Scientist: The surface this minibinder covers on a Bacillus protein tyrosine phosphatase runs from the edge of a sheet across neighboring helices.

The target is: MNRPCNDDVTQIFDWLYLGGVKNTRKTLPKVDVWYDFKCDSREPKNLNIPESLIVHHIPFDDGDLEAALPIWNRCFTEILEYKNSGKTVFISCYEGVSRSAVLTLWLCCEQLNSFEEAMKHLKKNRNIYPDKQFSPFIEKLKERYQ

The starting binder is: DILNEFQDGPDDYPVRYYRRNGDDDDDDYRYVLKEFYKYNKDYIKELKKEAKAAGADNFLDWLIDEVLEQQ

Structure prediction before any mutation:
Amino acid sequence: MNRPCNDDVTQIFDWLYLGGVKNTRKTLPKVDVWYDFKCDSREPKNLNIPESLIVHHIPFDDGDLEAALPIWNRCFTEILEYKNSGKTVFISCYEGVSRSAVLTLWLCCEQLNSFEEAMKHLKKNRNIYPDKQFSPFIEKLKERYQ
Amino acid sequence: DILNEFQDGPDDYPVRYYRRNGDDDDDDYRYVLKEFYKYNKDYIKELKKEAKAAGADNFLDWLIDEVLEQQ
């Protein structure tokens, strides 16, 4: 298996994409819903956001677990509702390796009912580098989804 | 319950993107961002009060447990 390339579109499930600013232009036409955790005030140049796209821009700082937890909890519930309604979702931050990746990991845990399989699946598709301040939550995911 | 209160934010809360193609003015976006951070900061203060009332020794451990228990 070749090493994943973070510059390409990252598809995690038929209904779920993960990425950063480098992936956004190519990913938006593929999805119905976009969750963006990036704090950057500017869109990438020439980003054509479809009129039908549902956009949830919910910024928080990388590594701020205190801020992240309520946001991830809300997004987790909403994203599973979107999935059950047949919608495709994109979760992003700046690099697509930490803020968005931890929520994606949680969704993988729920879908696969196994932390080990979730991490394996996520890492097969994207190189991730979560901020170490998110580790207490990741460890709890490991405990919950043995 | 506490996490549900966070989810009940304003109706326009999930969204505003500014498409600033060729536009250098992002003051409106920075204002929205400041208000969002202020709202979250105040919400976290309320969560900390709840954790203290519940006898929690560590706020983050308590919050993680509440989040995962709700799901």

Colleague: Its structures and outcomes all come from computation, with nothing measured. Mutations are always in the binder, and the residues they touch are the target's. Each step is compared with the incumbent, the best design so far.

Scientist: Tyr18 grazes the target's Glu43, and Tyr43 rests on its Pro70. Do Tyr18→Glu and Tyr43→Phe help or hurt?

Colleague: Neither, by prediction, so the incumbent stays. Glu18 finds no steady partner, and Phe43 still covers Pro70, suggesting the hydroxyl is dispensable.

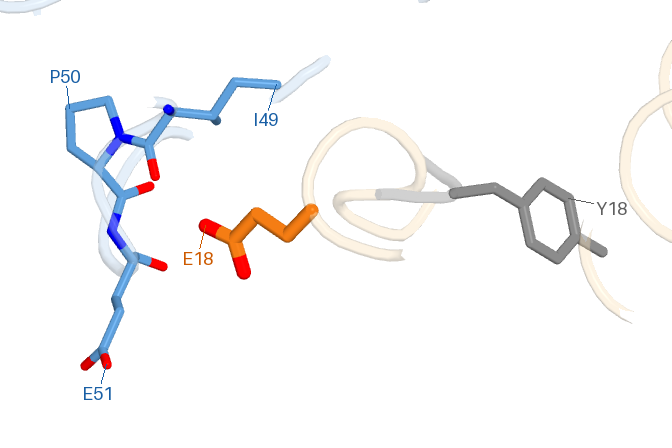
Tyr18→Glu near target Ile49, Pro50 and Glu51, with old side chains gray, new ones orange and target residues blue. Each close-up shows one of several predicted models, with close polar atoms joined by dashes; the text goes by what most predictions agree on, which may be fewer bonds.

Scientist: Gln7 touches Arg74, Leu68 nestles against Trp106, Phe137, Lys140 and Arg144, and Gln70 hydrogen-bonds to Asn73. Could Gln7→Asp, Leu68→Ala and Gln70→Asp weaken the interaction?

Colleague: Yes, they likely weaken it greatly. No reliable placement emerges. Alanine may leave the aromatic patch uncovered, though the mutations can't be separated.

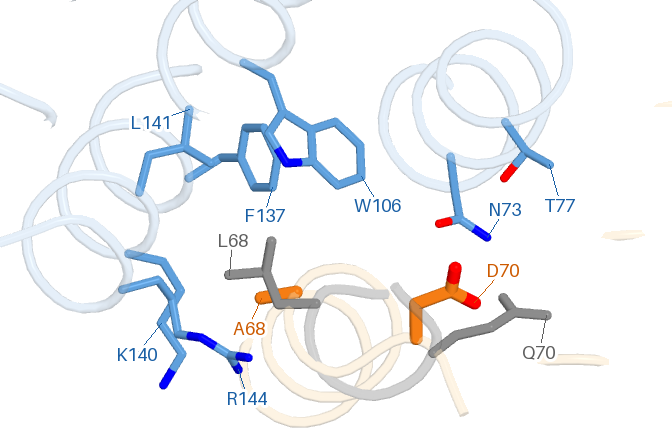
Leu68→Ala and Gln70→Asp near target Asn73, Trp106 and Phe137.

Scientist: Leu47 brushes Pro70, Lys48 forms a salt bridge with Glu66, and Leu63 contacts Leu69. Is binding impaired by Leu47→Lys, Lys48→Val and Leu63→Ile?

Colleague: Yes, severely, in the prediction, and the binder's position becomes uncertain. Valine cannot form that salt bridge, and beta-branched residues may strain the binder's helices.

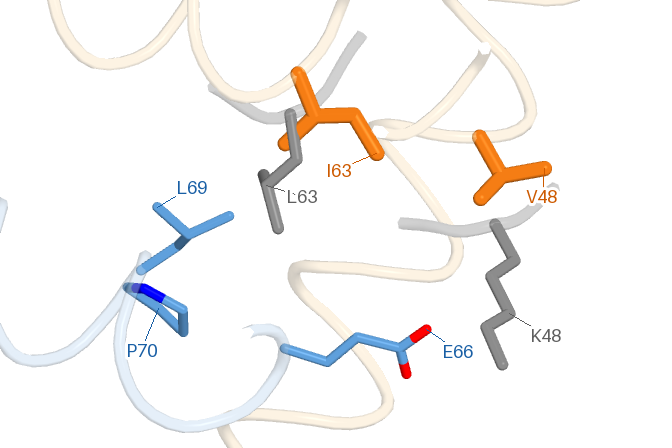
Leu63→Ile and Lys48→Val near target Glu66, Leu69 and Pro70.

Scientist: Gln7 touches Arg74, Tyr17 skims His57, and Phe36 lies on Ile58 and Pro59. So if I introduce Gln7→Ser, Tyr17→Ile and Phe36→Tyr, does binding go down?

Colleague: No, predicted binding goes up, and this becomes the incumbent. The binder shifts, and Ser7 has no steady contact. Ile17 pairs backbone to backbone with His57 and packs against it and Pro59, while Tyr36 adds a hydrogen bond to Pro59's backbone. Satisfying the sheet's exposed edge plausibly helps, but no mutation is isolated.

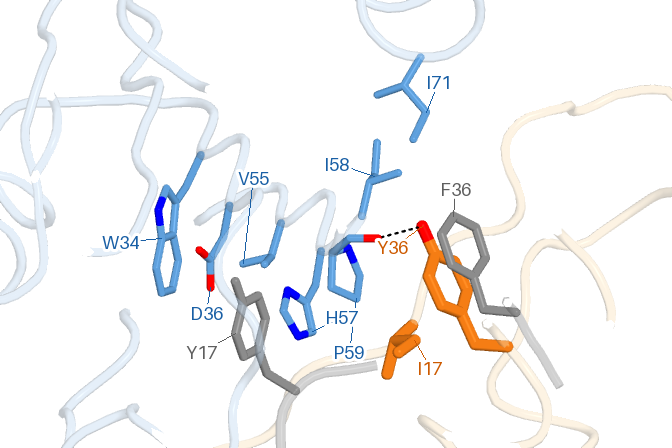
Phe36→Tyr and Tyr17→Ile near target His57, Ile58 and Pro59.

Scientist: Val15 grazes Ile58, Tyr29 hydrogen-bonds to His57, and Phe59 leans on Glu66. Do Val15→Ile, Tyr29→Leu and Phe59→Val improve binding?

Colleague: No, modelled binding is much worse, with no trustworthy arrangement. Leucine cannot make tyrosine's hydrogen bond, and losing both rings may loosen the packing.

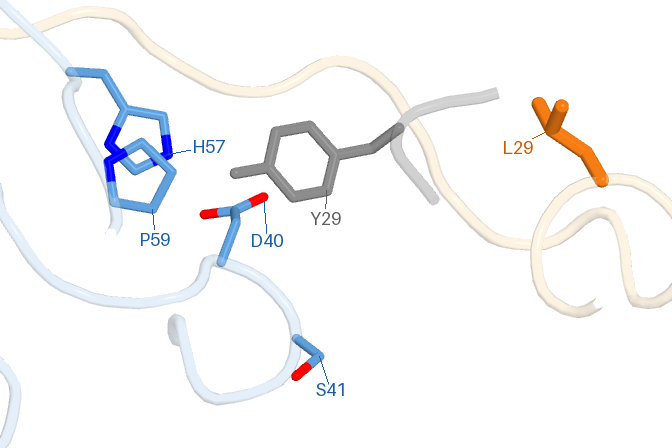
Tyr29→Leu near target Ser41, His57 and Pro59.

Scientist: Arg20 just reaches Ile49, Phe59 meets Glu66, and Ile64 sits among Leu69, Pro136, Phe137 and Lys140. Do Arg20→Gln, Phe59→Trp and Ile64→Gln help or hurt?

Colleague: They are predicted to hurt badly, leaving the placement unresolved. Glutamine may be too polar for that greasy hollow, or tryptophan too bulky.

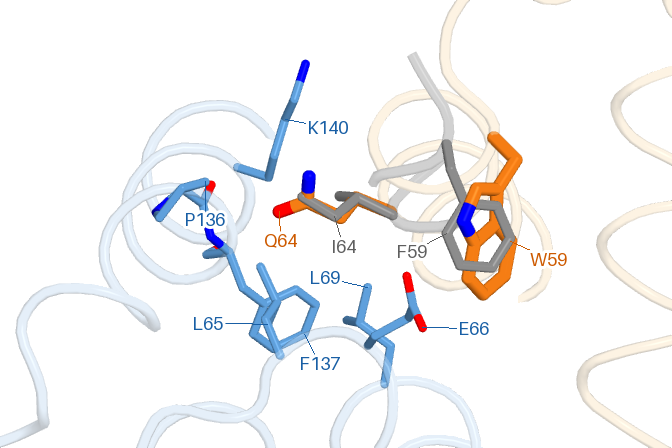
Ile64→Gln and Phe59→Trp near target Glu66, Leu69 and Phe137.

Scientist: Ile17 pairs with His57, Arg19 forms salt bridges with Asp36 and Glu43, and Leu60 covers Leu65 and Glu66. Could Ile17→Glu, Arg19→Glu and Leu60→Asp weaken the interaction?

Colleague: Yes, a large loss is expected, and no convincing complex forms. Glu19 and Asp60 would both face acidic target residues, so repulsion is plausible.

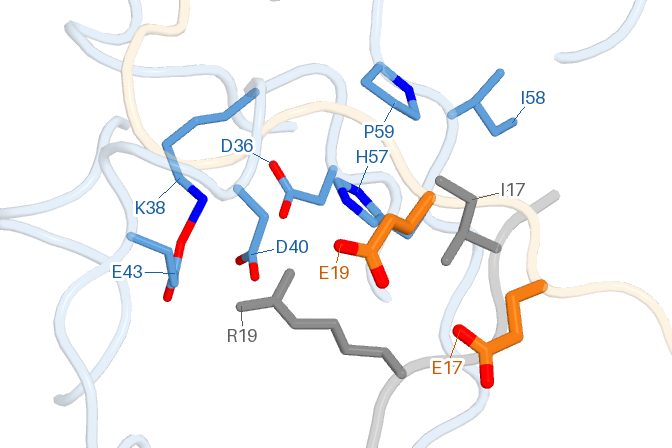
Arg19→Glu and Ile17→Glu near target Asp36, Glu43 and His57.

Scientist: With Arg19 on those acids and Tyr29 on His57, is binding impaired by Arg19→Lys and Tyr29→Arg?

Colleague: Yes, the prediction has it impaired. The binder shifts, and neither newcomer holds a steady contact. Positive charge alone may not replace arginine's broad, hydrogen-bonding tip, though losing Tyr29 could also explain it.

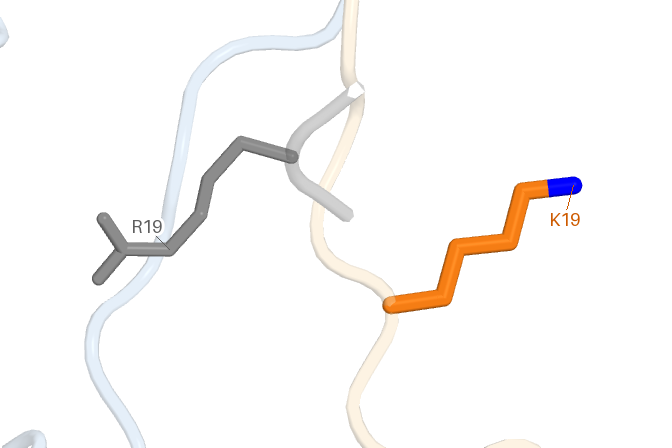
Arg19→Lys, with no target residue close enough to draw.

Scientist: Asp12 pairs with Arg74, Arg16 with His56 and Glu78, and Ile17 with His57. So if I introduce Asp12→Glu, Arg16→Ser and Ile17→Tyr, does binding go down?

Colleague: No, computed binding holds steady, and the incumbent remains. Both salt bridges vanish, but Ser16 touches His56 and Tyr17 keeps the backbone pairing. Those bridges seem expendable, and isoleucine is not the only fit at 17.

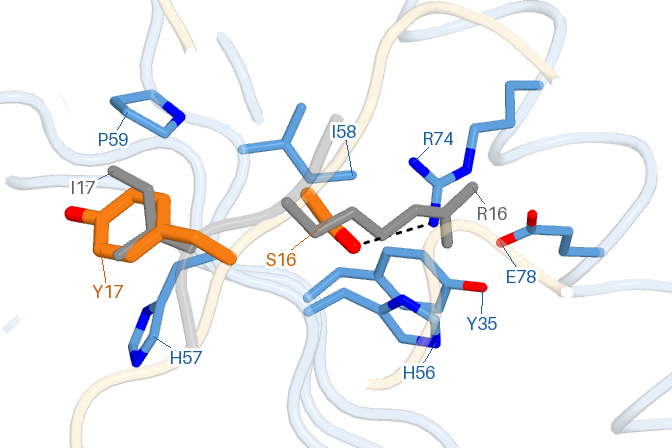
Arg16→Ser and Ile17→Tyr near target His56, His57 and Glu78.

Scientist: Asn21 bonds to Ile49's backbone, Leu60 covers Leu65 and Glu66, and Gln71 bonds to Asn73 and Thr77 while touching Phe76 and Trp106. Do Asn21→Thr, Leu60→Val and Gln71→Ser improve binding?

Colleague: No, they make predicted binding worse. Val60 keeps its partners, but Thr21 loses the hydrogen bond and Ser71 holds only Arg144. Serine is probably too short to span glutamine's site.

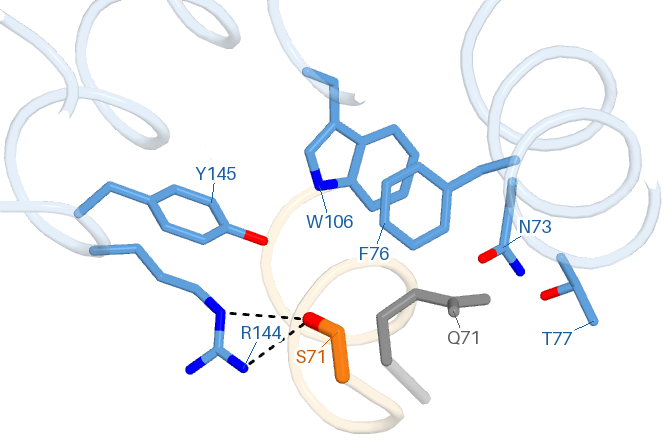
Gln71→Ser near target Asn73, Thr77 and Arg144.

Scientist: Leu63 contacts Glu66 and Leu69, and Leu68 sits by Trp106 and Phe137, its backbone bonded to Arg144. Do Leu63→Arg and Leu68→Phe help or hurt?

Colleague: They hurt, according to the model. Arg63 keeps only Leu69. Phe68 also reaches Leu141, but its backbone bond to Arg144 disappears, as does that of the binder's Gln71. Extra bulk may displace the helix end.

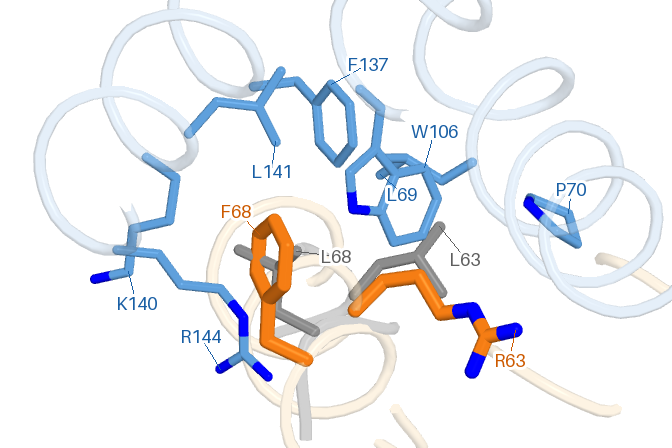
Leu68→Phe and Leu63→Arg near target Leu69, Trp106 and Arg144.

Scientist: Tyr13 rests on Pro70, Tyr29 bonds to His57, and Lys48 pairs with Glu66. Could Tyr13→Ile, Tyr29→His and Lys48→Asn weaken the interaction?

Colleague: Yes, they likely weaken it sharply. The binder shifts: Ile13 moves to Ile71 and Arg74, His29 turns to Ser41, and Asn48 has no steady partner. Losing the links to His57 and Glu66 together may be the cause.

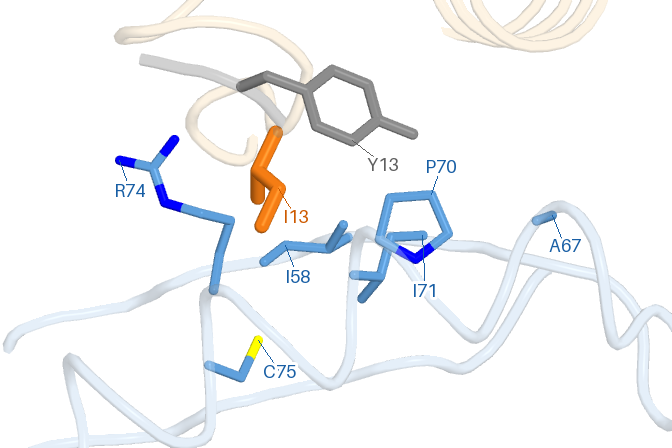
Tyr13→Ile near target Pro70, Ile71 and Arg74.

Scientist: Arg16 pairs with Glu78, Arg19 with Asp36 and Glu43, and Asn21 with Ile49's backbone. Is binding impaired by Arg16→Glu, Arg19→Glu and Asn21→Ala?

Colleague: Yes, heavily, as modelled. The binder docks differently, with Glu16 grazing Tyr94 and the other two unattached. The reversed charges probably repel the target's acids.

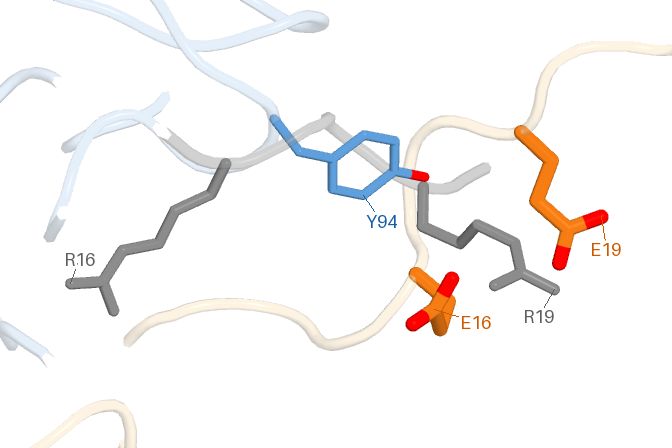
Arg16→Glu and Arg19→Glu, with target Tyr94.

Scientist: Pro10 has no steady contact, and Asn40 only brushes Pro59. So if I introduce Pro10→Ala and Asn40→Gln, does binding go down?

Colleague: No, it is predicted to go up, giving a new incumbent. Gln40 hydrogen-bonds to Pro59's backbone and touches Ala67, presumably thanks to its extra length. Ala10 stays unattached, though it might help by changing the loop.

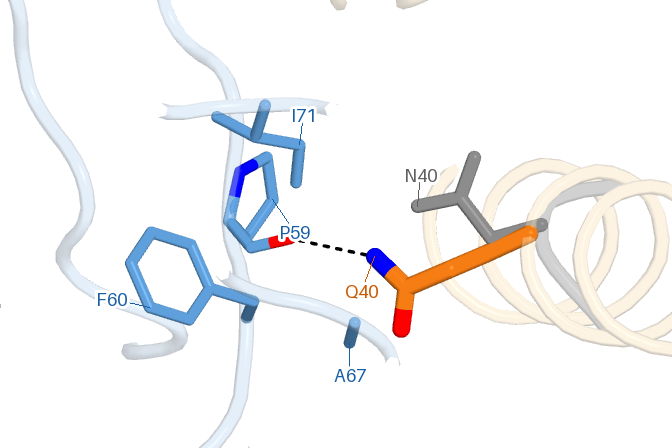
Asn40→Gln near target Pro59, Phe60 and Ala67.

Scientist: Leu33 and Tyr36 both lie on Pro59, and Phe59 on Glu66. Do Leu33→Val, Tyr36→Val and Phe59→Asn improve binding?

Colleague: No, expected binding is far worse, with no dependable placement. All three shrink, probably stripping packing from the interface and perhaps the binder's core.

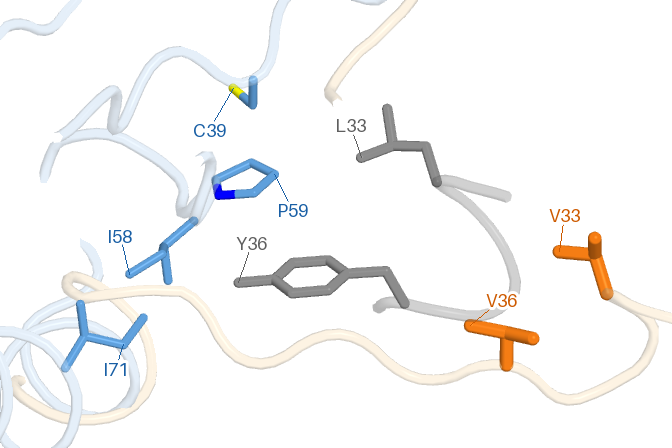
Tyr36→Val and Leu33→Val near target Ile58 and Pro59.

Scientist: Arg16 engages His56 and Glu78, Arg20 has no steady partner, and Tyr36 bonds to Pro59's backbone. Do Arg16→Met, Arg20→Lys and Tyr36→Phe help or hurt?

Colleague: They hurt predicted binding. Met16 now pairs with His57's backbone, suggesting the loop has slipped, and Lys20 skims Ile49 and Glu51. Phe36 keeps Pro59 but loses Ile58 and the hydrogen bond, which may also contribute.

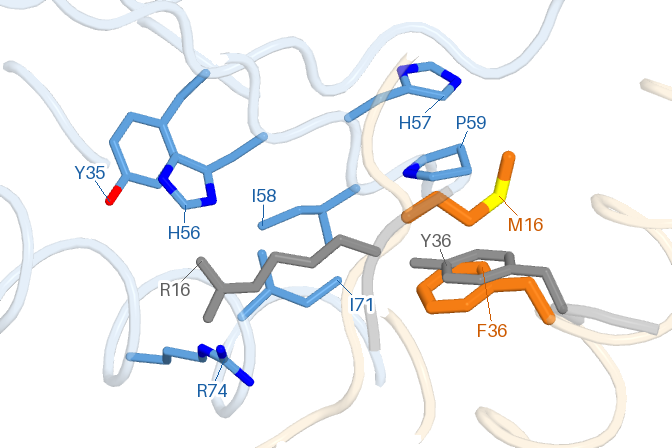
Arg16→Met and Tyr36→Phe near target His57, Ile58 and Pro59.

Scientist: Arg16 and Ile17 lie along His56 and His57. Could Arg16→Trp and Ile17→Val weaken the interaction?

Colleague: Yes, they likely do. Trp16 touches Val55, Val17 loses the backbone pairing, and the binder's Tyr13 and Pro14 lose contacts. Since serine was tolerated at 16, a displaced loop explains this better than the missing charge.

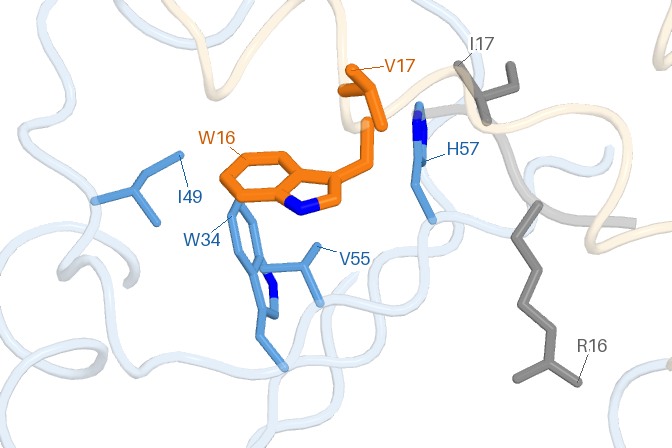
Arg16→Trp and Ile17→Val near target Trp34, Val55 and His57.

Scientist: Ile17 holds His57, Arg19 holds Asp36 and Glu43, and Ile44 touches Glu66 and Ala67. Is binding impaired by Ile17→Glu, Arg19→Glu and Ile44→Thr?

Colleague: Yes, it is computed to be impaired. Neither glutamate finds a steady partner, and Thr44 keeps only Glu66. The same glutamates fared worse alongside Asp60, hinting that it added harm, although the incumbent differed.

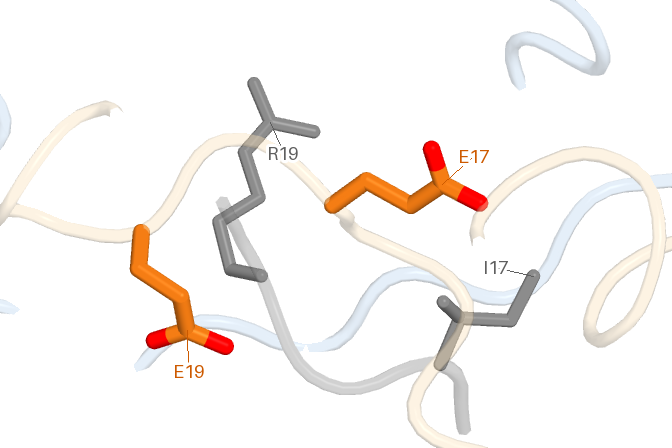
Arg19→Glu and Ile17→Glu, with no target residue close enough to draw.

Scientist: Tyr37 grazes the loop around Pro59, Gln40 bonds to Pro59's backbone, and Ile64 fills the hollow by Pro136. So if I introduce Tyr37→Phe, Gln40→Phe and Ile64→Val, does binding go down?

Colleague: Yes, predicted binding drops, and the binder shifts. Phe37 packs against Pro59, Phe40 trades its hydrogen bond for contact with Pro70 and Ile71, and Val64 loses Pro136. The added packing apparently doesn't repay those losses.

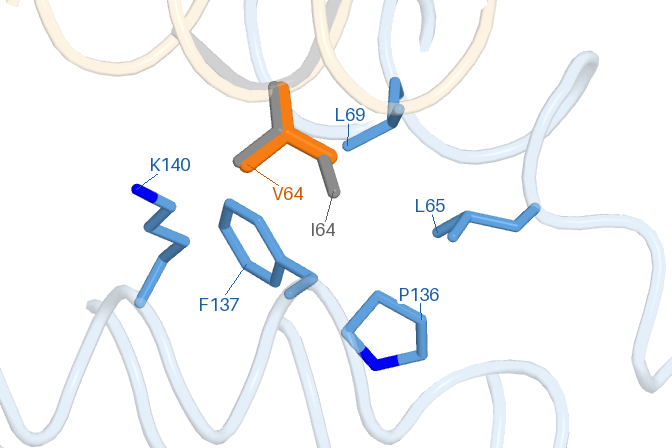
Ile64→Val near target Leu69, Pro136 and Phe137.

Scientist: Which design comes out best?

Colleague: The incumbent carrying Gln7→Ser, Pro10→Ala, Tyr17→Ile, Phe36→Tyr and Asn40→Gln. Its interface is confidently modelled, and it is predicted to bind better than the start.

Its sequence is: DILNEFSDGADDYPVRIYRRNGDDDDDDYRYVLKEYYKYQKDYIKELKKEAKAAGADNFLDWLIDEVLEQQ

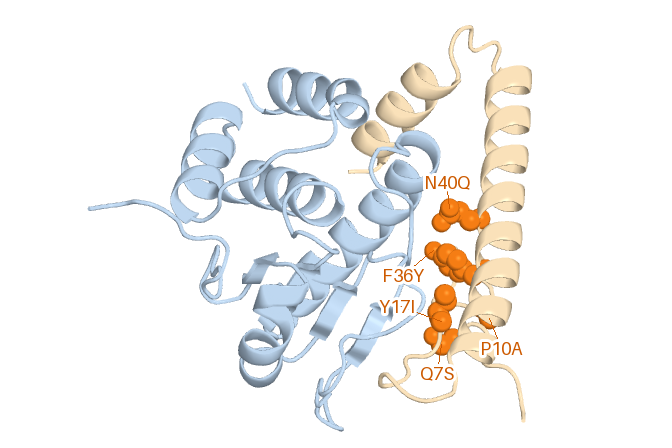
The final complex, with the target pale blue, the binder pale orange and side chains that differ from the start as orange spheres.

Scientist: What does this target want from a binder?

Colleague: Mutations came in groups, so single assignments are inferences. Along the sheet edge, the predictions favor isoleucine or tyrosine at binder position 17, paired with target His57, with Tyr29 alongside and Arg19 facing target Asp36 and Glu43. They favor hydrogen-bond donors long enough to reach target Pro59's backbone, as Tyr36 and Gln40 are.

Over the target's helices, they favor the binder's Phe59, Leu60, Leu63, Ile64 and Leu68 for nonpolar packing, Lys48 opposite target Glu66, and Gln71 reaching target Asn73 and Thr77. They disfavor acids facing the target's acids, shrinking or charging the packing residues, and added bulk that costs backbone hydrogen bonds.